Fitting a nanobody to the edge of an OmpA family protein

How do you grip a surface that is part bare backbone, part grease and part charge? Our target, an OmpA family protein from Pseudomonadota, offers a strand edge beside a helix, with hydrophobic side chains between them and charged ones on either flank. Every structure and change in binding here is computed, not measured in a laboratory.

Here is the target: MFVPGQAQVNAKLLPTIAKVANEINEVSGTVRITGHSDNRPIKTREFPDNQTLSEKRAAAVAEVLKSSGATPDRLSVEGKGDTQPLADNATPAGRARNRCVDIVVTQG

And here is the starting nanobody: EVQLVESGGGLVQAGGSLGLSCSASGLTSSISEMGWYRQAPGKQREFVARIIEGFLRAYADTVKGRFTISRDNAKNTVYLQMNSLKPEDTAVYYCSSVDTGDRKYWGQGTLVTVSS

The predicted pose of the binder on its target:
Amino acid sequence: MFVPGQAQVNAKLLPTIAKVANEINEVSGTVRITGHSDNRPIKTREFPDNQTLSEKRAAAVAEVLKSSGATPDRLSVEGKGDTQPLADNATPAGRARNRCVDIVVTQG
Amino acid sequence: EVQLVESGGGLVQAGGSLGLSCSASGLTSSISEMGWYRQAPGKQREFVARIIEGFLRAYADTVKGRFTISRDNAKNTVYLQMNSLKPEDTAVYYCSSVDTGDRKYWGQGTLVTVSS
């Protein structure tokens, strides 16, 4: 889980992300890492908007994947801000679900 | 006994949408991952989507942009929203989960048929 308004990956998830890195190395193809945010506005020095926040979230996951052994040249990073909600932004639970990162493996 | 129960399968026309859900019960440990796999007749089971700790989502390339996985951690329920369905999406869809002890569980499957 990401803390609201932050891009740092929760340390308790590092072993799980290491498993994902190993699985990525066992398949061929490219890996697209896409960050998302909830619809709450953000404007801080570090994160002027949700687009930037979501990009930084994806980058943080990619860094953990790389440090866990994923091949860096297979990883691509992007952010979608709040434009692709997973759940209803009207509820706190829905907003928590929208604060996420997608990993898509493009291969056969 | 741990049980995963899928629901929401059925017949839908190409271009249509269908939502699947899967609830886990009988758990002795927390669930770290839940996901969806599918198997078409005569084919190997293939990965569709997985959600890890409620926020890290992985998708097969064949479904990206059309399918969305989500999880309600309070209910140990995973959802798969399937949009822009194609006949090649026809398969038995299986729910899976992995608990914090790395034990993997499977559901019985729910059939999705996409007609042209």
């Amino acid at each position: 889980m990401f803390v609201p308004g932050q891009a740092q990956v929760n340390a308790k998830l590092l072993p799980t992300i290491a498993k994902v890195a190993n699985e990525i190395n066992e398949v061929s193809g490219t890996v697209r890492i896409t960050g998302h945010s909830d619809n709450r506005p953000i404007k801080t020095r570090e994160f002027p908007d949700n687009q930037t926040l979501s990009e930084k979230r994806a980058a943080a996951v990619a860094e953990v994947l790389k440090s866990s052994g994923a091949t860096p040249d297979r990883l691509s990073v992007e952010g979608k801000g709040d434009t692709q909600p997973l759940a209803d932004n009207a509820t706190p639970a829905g907003r928590a679900r929208n604060r996420c990162v997608d990993i898509v493996v493009t291969q056969g | 006994e741990v049980q995963l129960v899928e629901s929401g399968g059925g017949l839908v026309q190409a271009g249509g949408s269908l939502g699947l859900s899967c609830s886990a019960s009988g758990l002795t440990s927390s669930i770290s991952e839940m996901g969806w796999y599918r198997q078409a007749p005569g084919k190997q089971r293939e990965f569709v989507a997985r959600i890890i700790e409620g926020f890290l989502r992985a998708y097969a390339d064949t479904v990206k942009g059309r399918f969305t996985i989500s999880r309600d951690n309070a209910k140990n329920t995973v959802y798969l929203q399937m949009n822009s369905l194609k006949p090649e999406d026809t398969a038995v869809y299986y729910c899976s989960s992995v608990d914090t002890g790395d034990r993997k569980y499977w559901g019985q499957g729910t059939l999705v048929t996409v007609s042209s």

Numbering runs sequentially along each chain, not by an antibody scheme. At the start, the binder's CDR2 lies along the target strand, with binder Arg57 and Tyr59 making backbone hydrogen bonds to it. Binder Arg50, Arg57 and Asp102 form salt bridges with target Glu23, Asp102 and Lys19, respectively. Each step edits the best binder so far, which I call the reference.

We begin with phenylalanine 55 to methionine, alanine 58 to methionine and tyrosine 59 to leucine. Phe55 rests on target Met1 and Leu13, and Ala58 on target Ile103, while Tyr59 touches target Val104 and bonds to the backbone on either side. Following these edits, the complex is predicted to be more stable, and this becomes the reference. Met55 keeps target Met1, Met58 meets target Val105, and Leu59 only grazes the strand. These thinner contacts don't explain the gain, and no single edit can claim it.

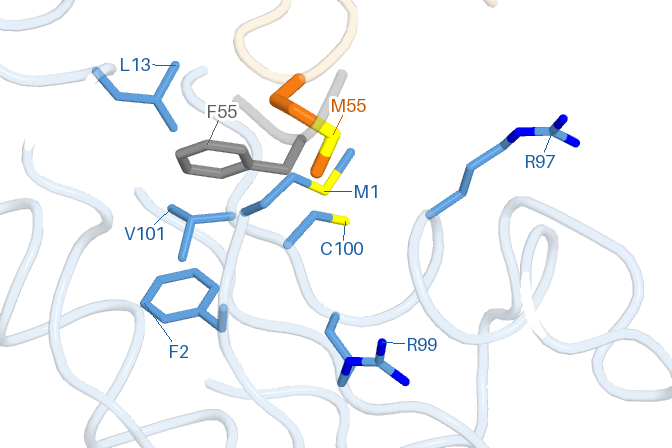
Phenylalanine 55 to methionine near target Met1, Phe2 and Leu13, with the old side chain gray, the new one orange and target residues blue. Throughout, dashed lines are the polar contacts of just the one model drawn; the text counts only contacts that most of the models share.

Next come glutamate 33 to leucine, methionine 55 to phenylalanine and leucine 59 to lysine. Glu33, in CDR1, sits near the like charge of target Glu23, Met55 touches target Met1, and Leu59 brushes the strand. After these edits, predicted affinity is about level with the reference, which stays. The binder shifts: Leu33 covers target Thr16, Lys19 and Val20, Phe55 regains target Leu13, and both Phe55 and Lys59 bond to the strand's backbone. Attractive new contacts need not add up to a gain.

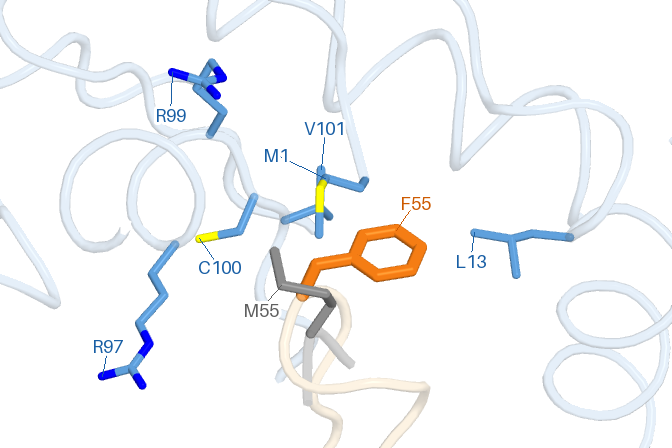
Methionine 55 to phenylalanine, with target Met1, Leu13 and Val101.

Now take leucine 59 to methionine, where the leucine skims target Val104, Val105 and Thr106. The bottom line is essentially unaffected binding in the prediction, so leucine stays. Methionine merely skims the first two, suggesting that one loosely placed hydrophobic side chain serves as well as another.

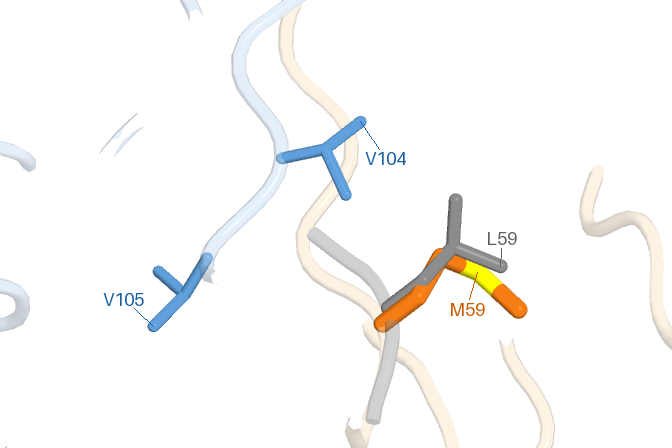
Leucine 59 to methionine, with target Val104 and Val105.

At the same lightly engaged position, try leucine 59 to aspartate. This variant is predicted to bind worse, and we drop it. No reliable placement of the binder emerges. Aspartate generally suits strands poorly, and its charge may be unwelcome beside the target's valines and Asp102.

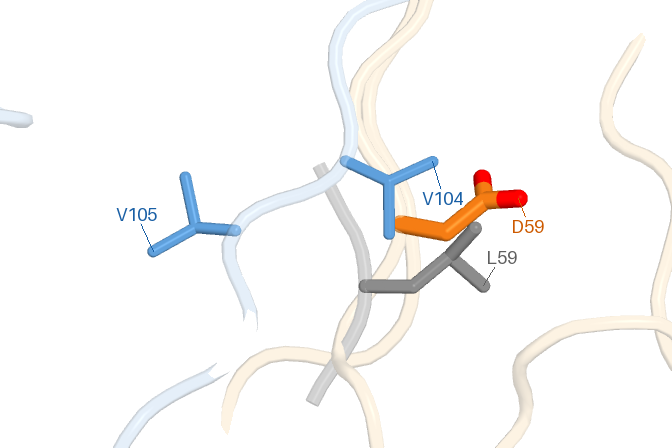
Leucine 59 to aspartate, with target Val104 and Val105.

Over by the helix, we change arginine 50 to phenylalanine. This CDR2 arginine forms a salt bridge with target Glu23. The computed call is weakened binding relative to the reference. The ring hardly reaches the glutamate, and the binder moves, gaining helix contacts but pulling its Met55 off target Met1. Those gains probably cannot repay the lost charge pair.

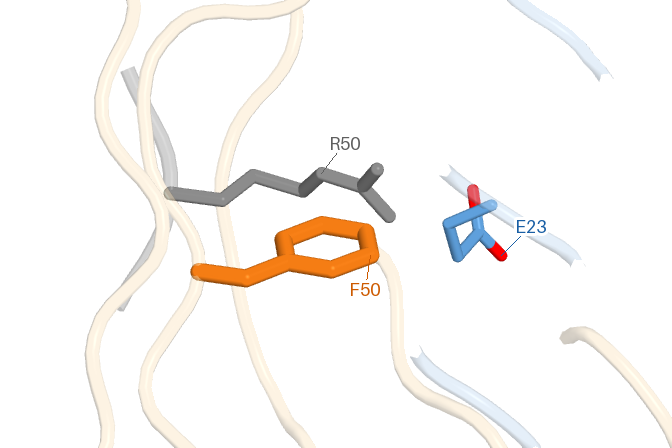
Arginine 50 to phenylalanine, with target Glu23.

The next step combines arginine 50 to tyrosine, methionine 55 to phenylalanine and methionine 58 to threonine. The old residues contact target Glu23, Met1 and Val105, respectively. Versus the reference, this design is expected to bind far worse. Its position is too uncertain to read contacts from. Losing the salt bridge is again a plausible cause, though the other edits may contribute.

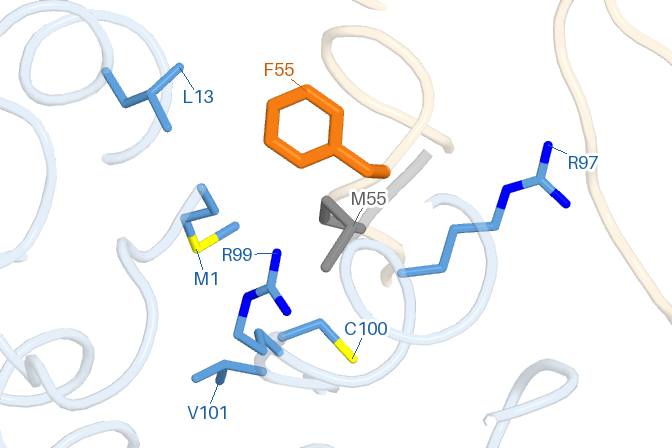
Methionine 55 to phenylalanine, with target Met1, Leu13 and Val101.

Now consider methionine 55 to tryptophan, replacing a side chain that leans only on target Met1. Following this edit, the modelled complex is more stable, and we carry it forward as the reference. Trp55 nestles among target Met1, Phe2, Leu13, Val61 and Val101, and bonds to the backbone of that last residue. The binder resettles, bringing its Leu56 and Arg57 against target Val101 too. The broad indole probably fills a hydrophobic pocket that methionine only begins to occupy.

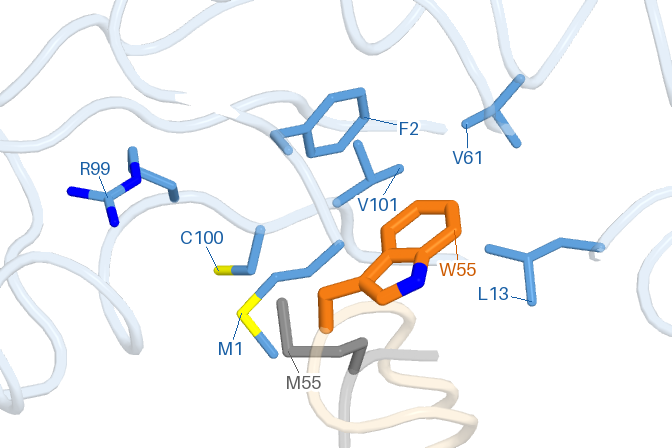
Methionine 55 to tryptophan, with target Met1, Phe2, Leu13, Val61 and Val101.

Then comes leucine 59 to histidine. In this reference, Leu59 lies against target Asp102 and Val104 and shares a backbone hydrogen bond with target Ile103. After the edit, the binder shows roughly the same predicted affinity, so the reference stands. Histidine keeps the backbone bond and trades the packing for a hydrogen bond to target Asp102, apparently an even exchange.

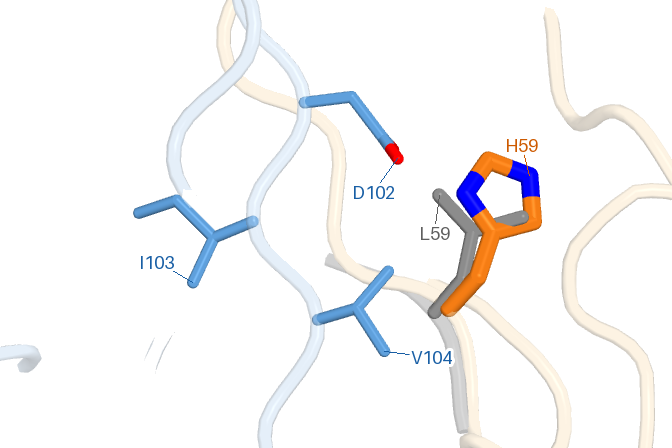
Leucine 59 to histidine, with target Asp102, Ile103 and Val104.

What about arginine 57 to tryptophan? The arginine lies across target Leu86, pairs its charge with target Asp102, and makes backbone bonds to target Val101 and Ile103. The bottom line is far poorer predicted binding. Tryptophan still packs here, even adding target Cys100, but the salt bridge goes, as do the bond to target Val101 and binder Trp55's packing on that valine. Bulk seems no substitute for a well-placed charge.

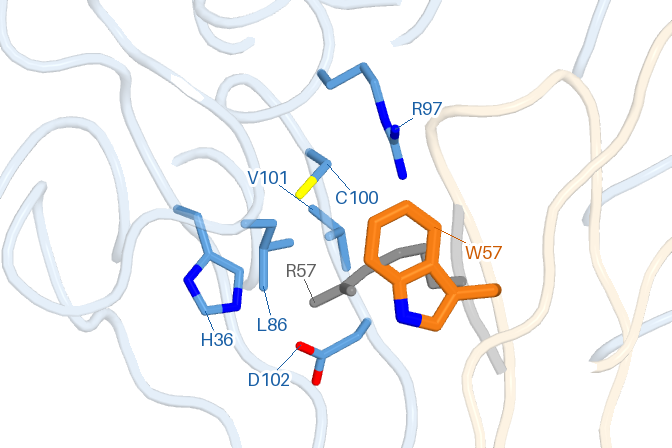
Arginine 57 to tryptophan, with target Leu86, Cys100 and Asp102.

Staying in CDR2, we take glutamate 53 to proline, arginine 57 to lysine and leucine 59 to tyrosine. Glu53 touches target Leu13, while Arg57 and Leu59 hold the strand around target Asp102. This variant is one to drop, with much worse computed binding. Pro53 has no lasting contact, and the strand pairing slips by two residues: Lys57 bonds to target Ile103 and Val105, and Tyr59 to target Val105 and Gln107. Lysine makes no salt bridge, and binder Trp55 loses much of its pocket. The slip may explain the loss, but we cannot assign it to one edit.

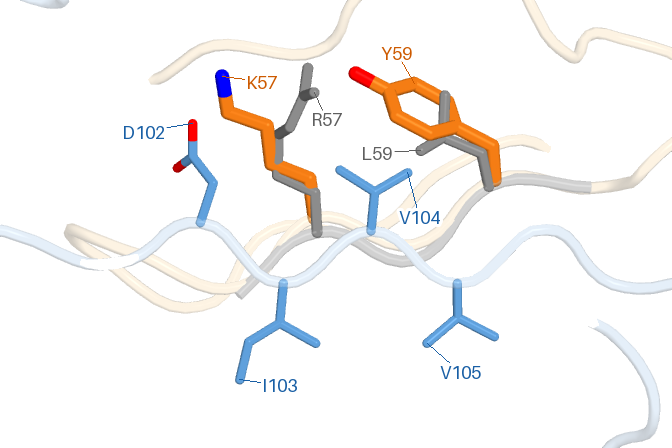
Arginine 57 to lysine and leucine 59 to tyrosine along target Asp102 to Val105, with the old binder laid onto the new pose.

Next we pair arginine 50 to histidine with arginine 57 to isoleucine. These arginines bridge to target Glu23 and Asp102, respectively. The prediction calls binding greatly weakened relative to the reference. No dependable arrangement appears, but neither a mostly neutral histidine nor an isoleucine is likely to satisfy those acids.

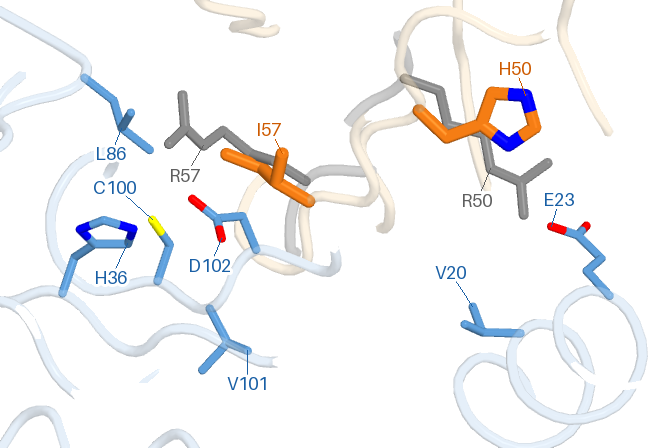
Arginine 50 to histidine and arginine 57 to isoleucine, with target Glu23, Leu86 and Asp102.

In CDR1, we try isoleucine 31 to aspartate. The isoleucine has no persistent contact with the target. Versus the reference, the edited binder is predicted to bind worse. Aspartate finds no partner either, and binder Leu59 comes away from target Asp102. The contacts offer no clear explanation.

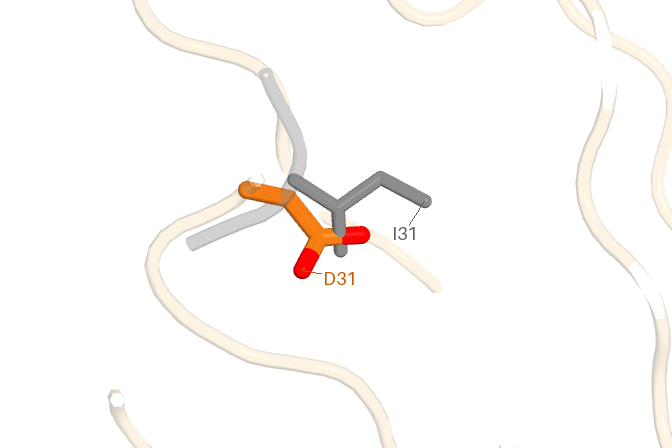
Isoleucine 31 to aspartate, with no target residue close enough to draw.

Back at the strand, the edits are leucine 56 to proline and leucine 59 to valine. Leu56 sits against target Val101 and Ile103, and Leu59 against target Asp102 and Val104. Following these edits, the complex is expected to be far less stable. The binder shifts, putting Pro56 on target Val20, and although Val59 pairs with the strand, Trp55 loses target Val61 and its backbone bond to target Val101. Proline, rigid and lacking an amide hydrogen, is the likelier culprit, though it isn't tested alone.

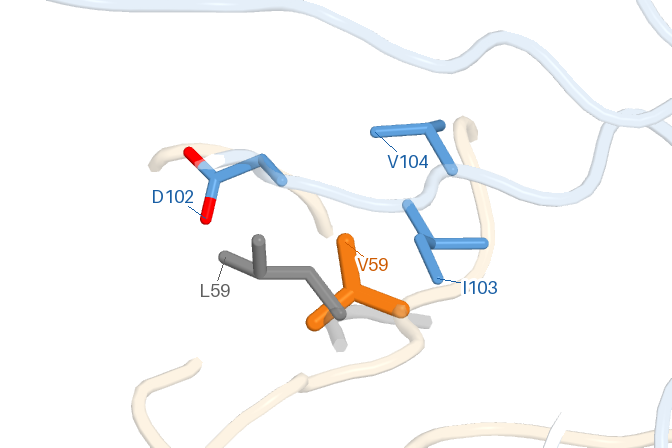
Leucine 59 to valine, with target Asp102, Ile103 and Val104.

With those same strand contacts in play, we try leucine 56 to tyrosine and leucine 59 to tryptophan. After these edits, the binder shows a large loss in predicted affinity. Trp59 stays on the strand, and Tyr56 reaches target Leu13, Ile17, Val61 and Val101, while binder Trp55 loses its packing on both valines. The neighbouring rings may be competing for one pocket.

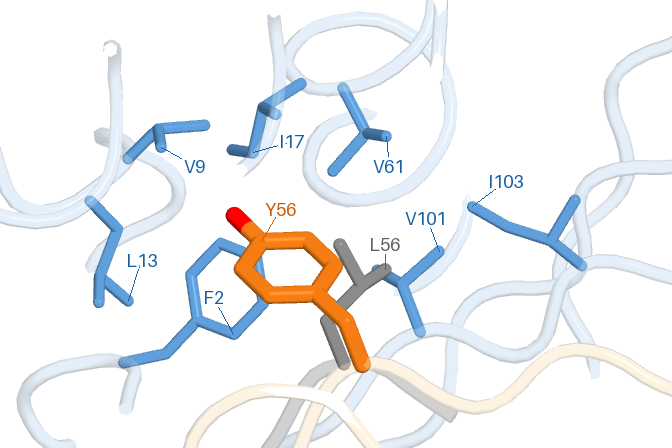
Leucine 56 to tyrosine, with target Leu13, Ile17, Val61 and Val101.

Another step joins tryptophan 55 to methionine, leucine 56 to tyrosine and arginine 57 to asparagine. The old residues span the target's pocket and its strand from Val101 to Ile103. The bottom line is much poorer modelled binding. The binder finds no trustworthy position, plausibly because the indole and a salt bridge disappear together.

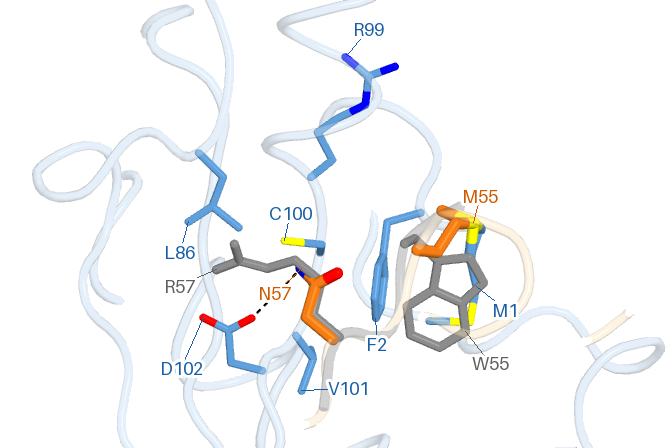
Tryptophan 55 to methionine and arginine 57 to asparagine, with target Met1, Phe2, Leu86 and Asp102.

In CDR3, we take valine 98 to phenylalanine and lysine 104 to arginine. Neither old residue holds a steady contact with the target. This variant is a keeper, predicted to bind far better, and becomes the reference. Arg104 forms a salt bridge with target Glu23, which also gains a hydrogen bond from binder Tyr37. Binder Ile31 now meets target Leu13 and Thr16, while some CDR2 packing is lost. Arginine's longer, forked side chain may reach an acid that lysine misses. Phe98 has no lasting target contact but could reshape the loop, so the credit belongs to the pair.

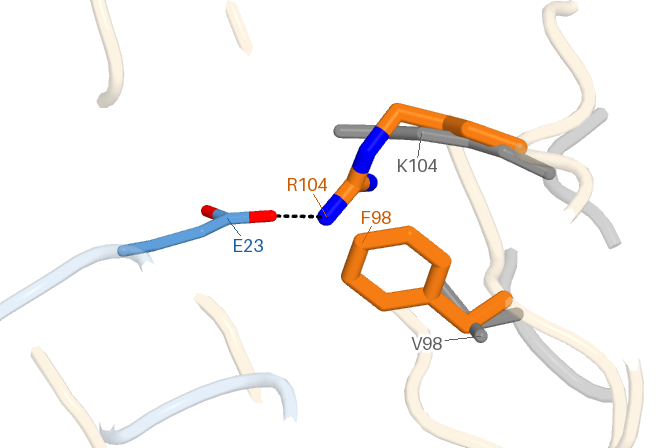
Valine 98 to phenylalanine and lysine 104 to arginine, with target Glu23 and the old binder laid onto the new pose.

The best design overall carries Trp55, Met58, Leu59, Phe98 and Arg104. It is predicted to bind far better than the start, with a confidently modelled interface.

Its sequence is: EVQLVESGGGLVQAGGSLGLSCSASGLTSSISEMGWYRQAPGKQREFVARIIEGWLRMLADTVKGRFTISRDNAKNTVYLQMNSLKPEDTAVYYCSSFDTGDRRYWGQGTLVTVSS

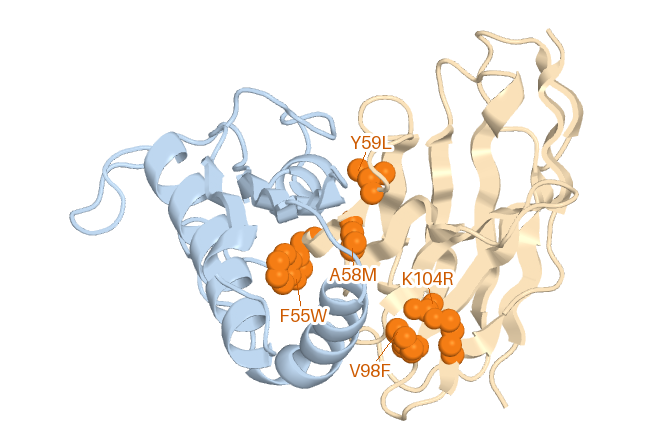
The whole final complex, target pale blue and binder pale orange, with side chains that differ from the start as orange spheres.

So what does this target want? The predictions favor a CDR2 that pairs with the backbone of target Val101 and Ile103, with tryptophan at binder position 55 filling the hydrophobic pocket and a modest leucine beside it at 56. Binder Met58 extends that packing to target Ile24 and Ile103. They also favor arginines facing the acids: binder 57 against target Asp102, and binder 50 against target Glu23, joined there by Arg104, which is tested only alongside Phe98. Binder position 59 is more forgiving, accepting leucine, methionine or histidine.

The designs they disfavor give up arginine at binder 50 or 57, put aspartate at 31 or 59, or include proline or tyrosine at 56, though those last two appear only with other edits. Above all, they favor keeping the strand in register, the pocket filled and both acids paired.